Binding the plasmid stabilization protein of Methylobacteriaceae with a minibinder

The surface this binder covers runs from a helical patch, across strands and a proline-containing loop, to a second loop where an aspartate lies near arginines. It belongs to a plasmid stabilization system protein from Methylobacteriaceae, and the sequence here may be one domain of it. The 87-residue minibinder meets it with an N-terminal loop and two helices.

Target sequence: MKLEISRRAARRLHEIADYIHRENPSAALHVQRTIRAAFALLATYPDAGRVVRPKLRRFVVPRLPYLIYYTVDETIDAVIIVTIRHAAQRRQN

Starting binder: LRPYAGAYDGFDSKKDIIKFYENAYKDAQEKLAESIQSLKDYKAEVKRKGLDPNSKKVQSTLRKKKGEIAATKQAMKQMLELLRALQ

The predicted pose of the binder on its target:
């Protein structure tokens, strides 16, 4: 499938990379590359993520505590990355 | 892994990181079982319907289903390596 990255997900990826870069620039690059590799995996295997709401899936990045939220739009043959959350981030009701 | 050290900021303790990956591993086990069953069901469908097992369509579908299984197993392996390193 085609891979589409929402503006929110792109912003979140930059925020994650910038946060880590302050202490370790090479770690920031590696984290960014690892998350982008997860996007490519989801474009190849759109069903890899767990369904958490109607038309919304969640995928745990295997080596990182990040959760990728994405949708599959079969009408345009695309996986759309909606956002990225840190696993320790508290959810609000 | 040391390159990821900053990525784990936000957990209150090492125990919370372990709990997160234990739950992620359990979820991956369930996903793996579903993917294995999906492959089995498709192979049975190919035989039941007399589909050509060497056709592009059947081979492409088998490759996708096998690839999903392999990707899930690799993710589970990486979660176990991390859990062992945290013990």
């Amino acid at each position: 499938m085609k891979l589409e990255i929402s503006r929110r997900a792109a912003r979140r990826l930059h925020e994650i990379a910038d946060y880590i870069h302050r202490e370790n620039p090479s770690a920031a690059l590696h984290v960014q590359r690892t998350i982008r590799a997860a996007f490519a995996l989801l474009a190849t295997y759109p069903d890899a993520g767990r369904v958490v709401r109607p038309k919304l899936r969640r995928f745990v990045v295997p080596r990182l505590p990040y959760l990728i939220y994405y949708t599959v739009d079969e009408t345009i043959d695309a996986v759309i990355i909606v956002t990225i959350r840190h696993a320790a981030q508290r959810r609000q009701n | 892994l040391r390159p990821y050290a900053g990525a784990y900021d936000g957990f209150d303790s090492k125990k919370d990181i372990i709990k997160f990956y234990e739950n992620a591993y359990k979820d991956a086990q369930e996903k793996l079982a579903e993917s294995i069953q999906s492959l089995k069901d498709y192979k049975a469908e190919v035989k039941r319907k007399g589909l050509d097992p060497n056709s592009k369509k059947v081979q492409s579908t088998l490759r996708k289903k096998k690839g999903e299984i392999a990707a899930t197993k690799q993710a589970m392996k990486q979660m176990l390596e991390l859990l062992r390193a945290l013990q």

Every structure and every shift in binding described here is a computed prediction, with no measurement to confirm it. Each round tests a mutation against the working design, meaning the best variant so far.

True or false: E68->A, in the binder's second helix, weakens predicted binding? False, it strengthens it. The glutamate sits near target D47, one negative charge beside another, whereas alanine rests against D47 with no charge of its own. Binder K65 also gains a salt bridge to D47, and binder A71 moves from target Y45 to L41. Relief of repulsion is the likely benefit, and A68 joins the working design.

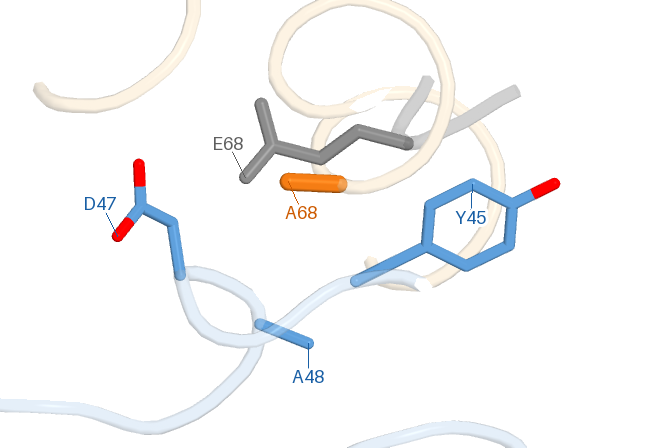
E68->A beside target Y45, D47 and A48, with the old side chain gray, the new one orange and target residues blue. Dashes in these pictures mark polar contacts in a single prediction; only those that persist from model to model count as bonds in the text.

Is K64->R, also in the second helix, deleterious to binding? No, it is predicted to be highly advantageous. Lysine only lies against target P46. Arginine keeps that contact, presses against target D47 and forms salt bridges with D47 and E74. Its broad guanidinium group can engage neighboring carboxylates together, which probably outweighs the losses elsewhere, including the bridge from binder K65 to target D47. R64 is carried forward.

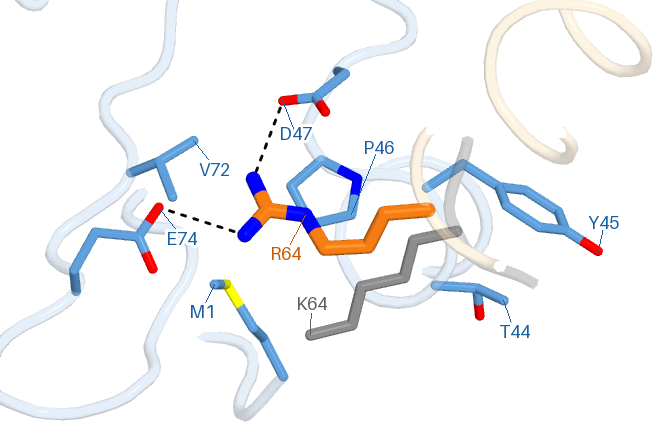
K64->R with target P46, D47, E74 and their neighbors.

Is G67->F, in the same helix, harmful or helpful to the modelled complex? Harmful, by a wide margin. Glycine just grazes target Y45, while phenylalanine reaches target L41 and T44. Distant contacts change too: binder D27 loses its salt bridge to target R58, E30 leaves target R50, and Y4 shifts from target H30 to I20 and A27. This suggests that making room for the ring displaces the binder. The working design keeps G67.

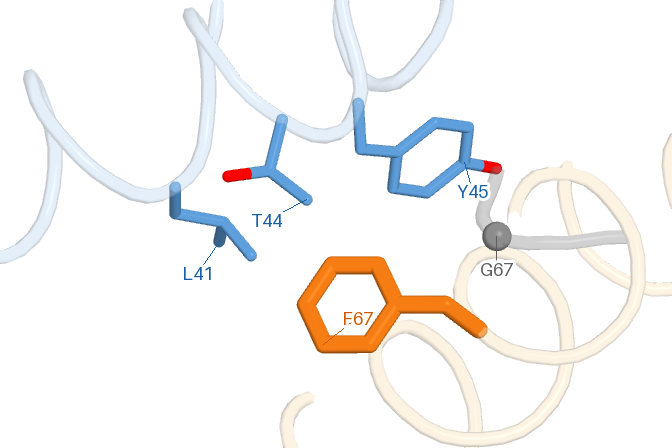
G67->F with target L41, T44 and Y45.

Is predicted binding better after K31->Y, in the first helix, or not? Better, yes. Lysine hydrogen-bonds to the backbone of target D47 and lies along A48, G49 and R50, but brings its positive charge near target R57. Tyrosine keeps the D47 bond, still covers G49 and R50, and adds hydrogen bonds to the G49 backbone and to R57. Turning a repulsive neighbor into a partner plausibly explains the gain, although binder R64 now sits near R57. Y31 is kept.

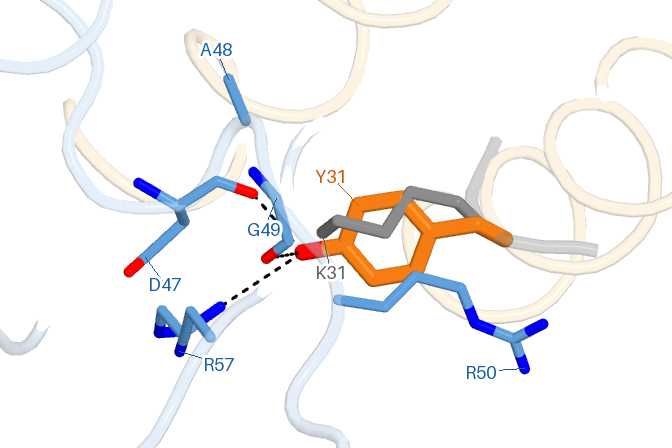
K31->Y with target D47, A48, G49, R50 and R57.

Does E81->Q, late in the second helix, reduce binding? No, predicted binding holds. Glutamate forms a salt bridge with target R63, which the neutral glutamine only brushes. Binder D27 also loses its bridge to target R58, and D9 no longer rests on target Y19. The charge pair with R63 seems to contribute little, and with nothing gained, E81 stays.

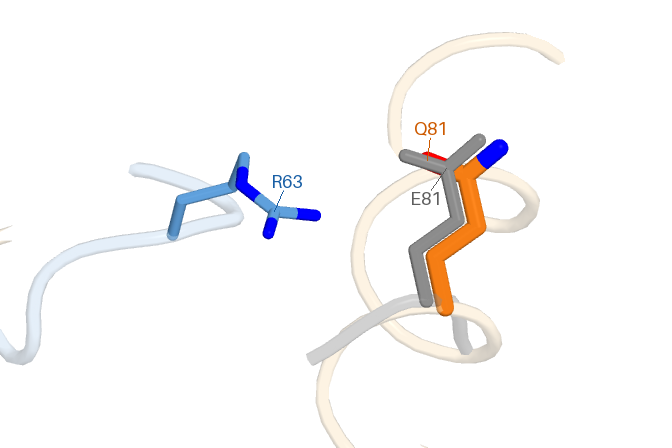
E81->Q beside target R63.

True or false: R2->E, in the N-terminal loop, makes this a weaker binder? False; its computed binding barely shifts. Arginine has no lasting contact with the target, and glutamate only skims target N24. Binder D27 loses its bridge to target R58 at no evident cost. Position 2 appears too peripheral for its charge to matter, and R2 remains.

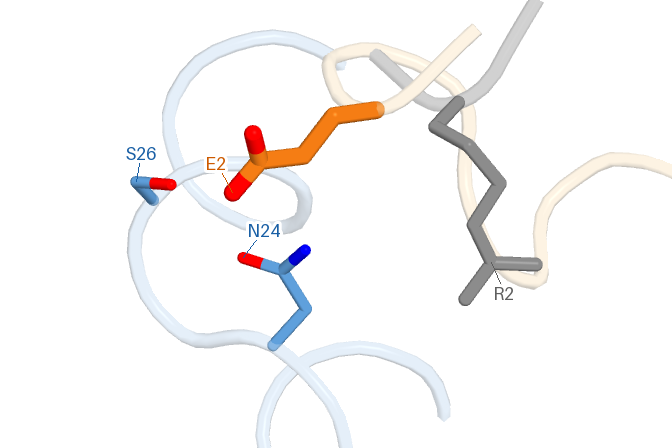
R2->E near target N24 and S26.

Is A7->Q, in the same loop, deleterious to binding? No, it is predicted to be neutral. A7 makes a backbone hydrogen bond to target H86. Glutamine makes only glancing contact with target V31, L64, P65, Y66 and H86. Binder Y8 loses its bond to the backbone of target R63, while D9 is no longer near the like charge of target E23. These effects may cancel, and the working design retains A7.

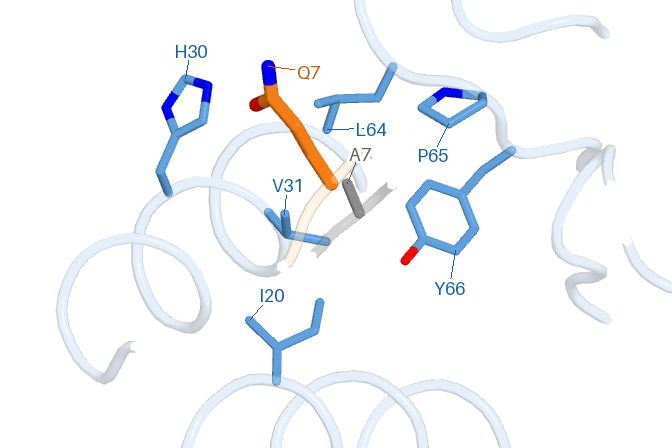
A7->Q among target I20, H30, V31, L64, P65 and Y66.

Is the loop mutation D9->K harmful or helpful to the complex? Neither; the prediction is roughly neutral. Aspartate leans on target Y19 and hydrogen-bonds to it, but lies near the negative target E23. Lysine still leans on Y19, giving up both the bond and the repulsion, and binder F11 picks up target A87. It looks like an even trade, and D9 stays.

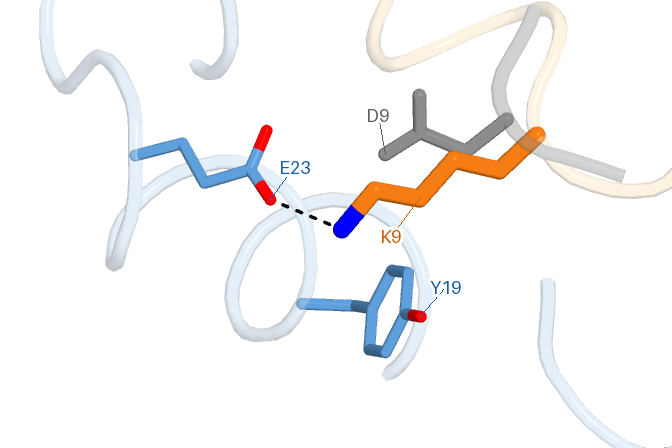
D9->K with target Y19 and E23.

Is binding better after Y21->F, in the first helix, or not? Yes, it is predicted to be better. Tyrosine hydrogen-bonds to the backbone of target V61 and L64 and touches P62 and L64. Without the hydroxyl those bonds go, and the ring settles against target R63 and L64. The binder's loop also gains contacts, P3 with target H30 and Y4 with V31 and, through a hydrogen bond, T34. A hydroxyl must shed water to bond at an interface, so this one may not have repaid that cost. F21 enters the working design.

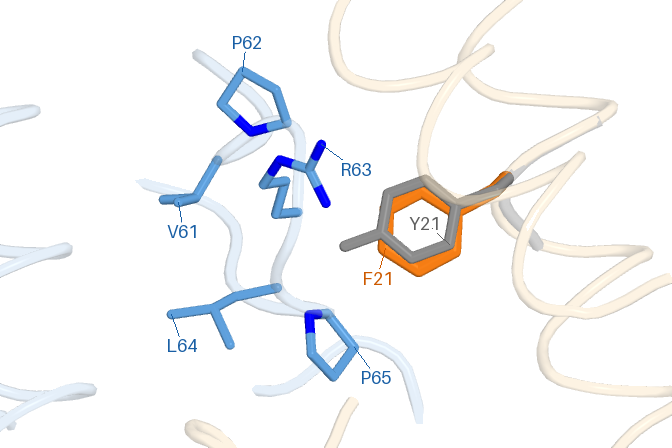
Y21->F against target V61, P62, R63, L64 and P65.

Does E81->R, in the second helix, reduce binding? No, modelled binding holds. The salt bridge to target R63 gives way to a pairing of positive charges. Together with the glutamine round, this suggests that charge matters little here, perhaps because water screens these flexible side chains. E81 is retained.

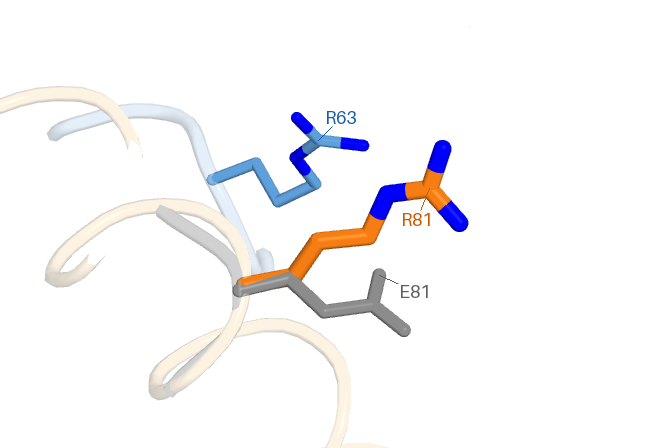
E81->R beside target R63.

True or false: F21->K, in the first helix, weakens predicted binding? False; it hardly moves. The ring's contacts with target R63 and L64 are replaced by hydrogen bonds to the backbone of V61, P62 and L64. Binder Y8 gains target L64, but Y4 loses its bond to target T34 and F20 leaves target V60. An ammonium group suits backbone carbonyls and may make up for the lost packing, so polarity alone cannot explain tyrosine's poorer showing. F21 stays.

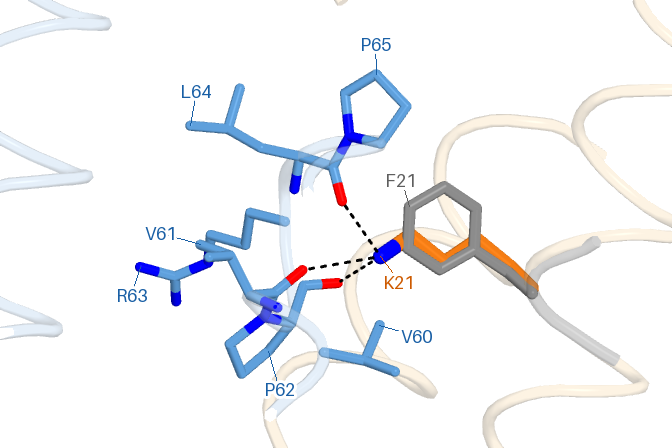
F21->K along the target stretch from V60 to P65.

Is E30->Q, in the first helix, deleterious to binding? No, it computes as neutral. Glutamate has a salt bridge with target R50, and glutamine scarcely reaches that arginine. Other binder residues, including Y31, also engage R50, which may make this bridge dispensable. The working design keeps E30.

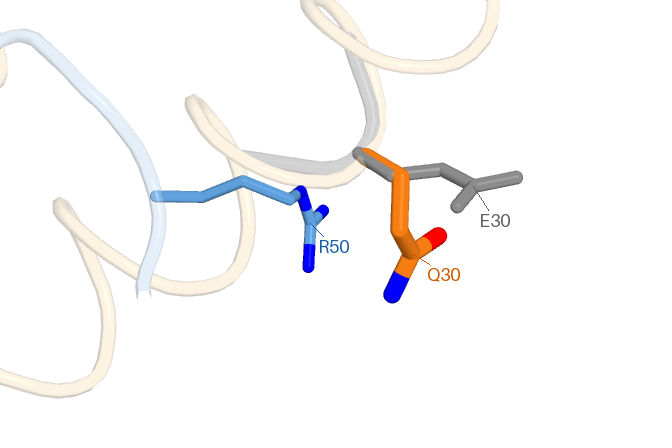
E30->Q beside target R50.

Is P3->K, in the N-terminal loop, harmful or helpful to the modelled complex? Neither. Proline rests against target H30, and so does lysine. The contact apparently needs neither proline's rigidity nor a charge, and P3 remains.

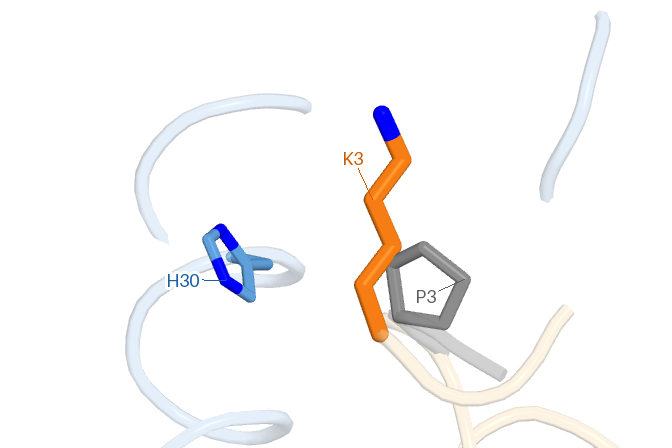
P3->K beside target H30.

Is predicted binding better after Q74->A, in the second helix, or not? Not better; essentially unchanged. Neither side chain holds a contact with the target, so shortening it seems to take nothing from the interface. Q74 is left in place.

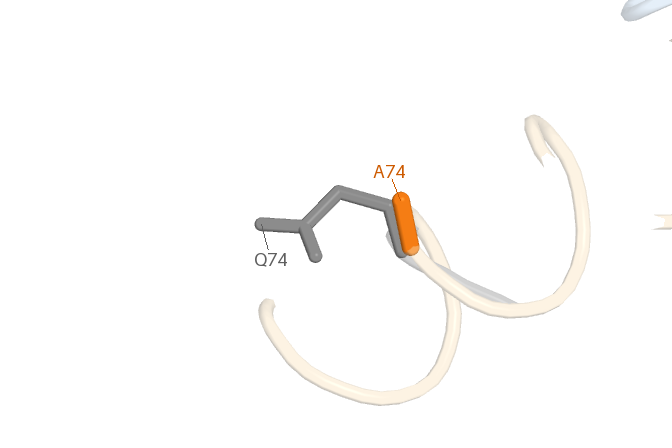
Q74->A, with no target residue near enough to be drawn.

Does L82->R, near the end of the second helix, reduce binding? No, binding is expected to hold. Leucine lies against target R63, while arginine hydrogen-bonds to that residue's backbone. One kind of contact appears to stand in for the other, and L82 stays.

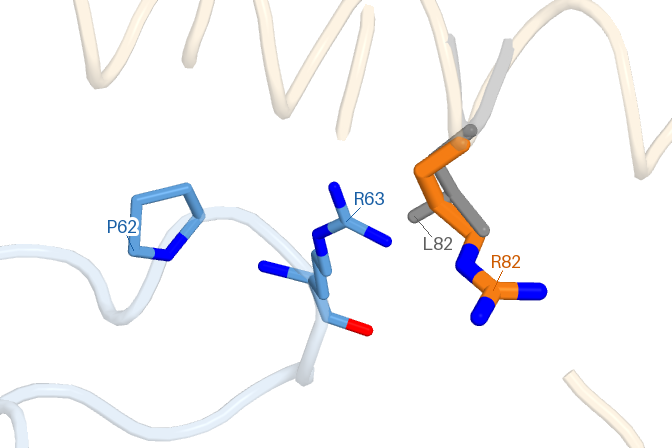
L82->R with target P62 and R63.

True or false: F21->W, in the first helix, makes this a weaker binder? False; predicted binding is about the same. Tryptophan keeps the contacts with target R63 and L64 and extends to V60. However, binder M79 loses target V60 and Q78 loses target P62, so the larger ring seems mainly to redistribute the packing. F21 is retained.

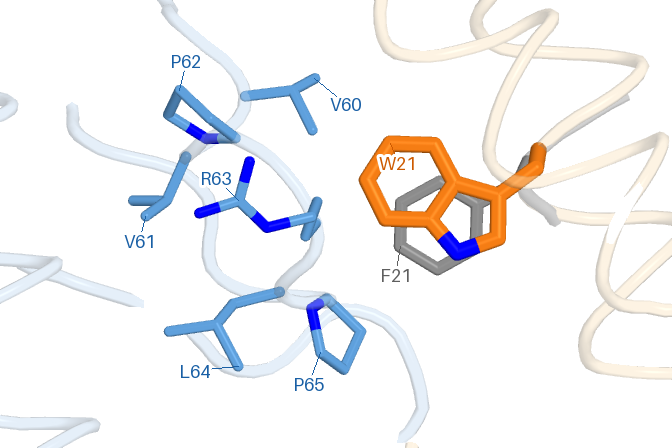
F21->W along the target stretch from V60 to P65.

Is A68->Y, in the second helix, deleterious to binding? Yes, it is predicted to be severely deleterious. Alanine sits against target D47, but the tyrosine variant cannot be placed reliably on the target, so its contacts are unknown. A lack of room for the ring is a reasonable guess. The working design keeps A68.

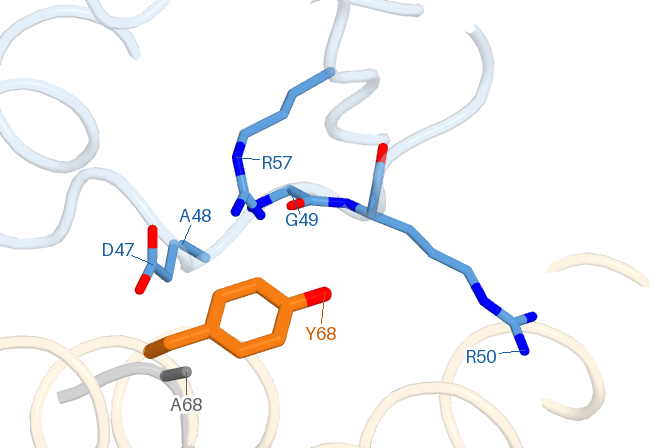
A68->Y laid onto the working design's pose, with target D47, A48, G49, R50 and R57.

The best design of the series carries E68->A, K64->R, K31->Y and Y21->F. It is predicted to bind far better than the starting design, and its interface is modelled with confidence.

Final binder: LRPYAGAYDGFDSKKDIIKFFENAYKDAQEYLAESIQSLKDYKAEVKRKGLDPNSKKVQSTLRRKKGAIAATKQAMKQMLELLRALQ

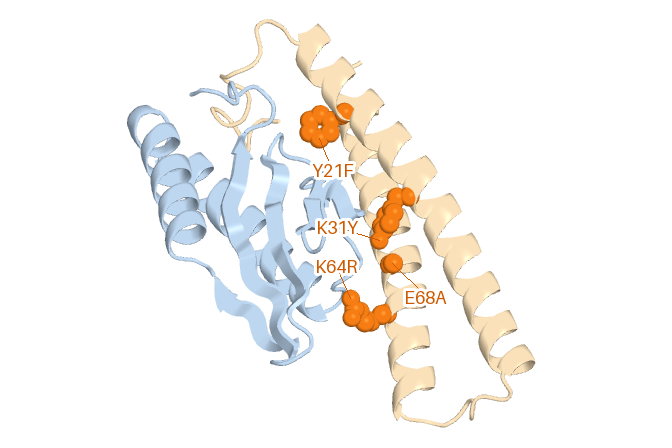
The whole final complex, with the target pale blue, the binder pale orange and the side chains that differ from the start as orange spheres.

What does this target want from a binder? The predictions respond most to the positions around target D47. They favor arginine at binder position 64, bridging target D47 and E74, a small uncharged residue such as alanine at 68, and tyrosine at 31, bonding to the loop backbone and target R57. They disfavor glutamate at 68 and lysine at 31, each near a like charge, and strongly disfavor the aromatic rings tried at 67 and 68.

Along the target stretch from V60 to P65, the predictions favor phenylalanine over tyrosine at binder position 21, with lysine and tryptophan doing about as well as phenylalanine. Binder Y4, Y8, F11, F20 and M79 supply further aromatic and nonpolar contacts there, though no round tests them. The substitutions tried at binder positions 2, 3, 7, 9, 30, 74, 81 and 82 make little difference, even where they reverse a charge. Above all, the predictions favor matching the charges around target D47 while keeping binder positions 67 and 68 small.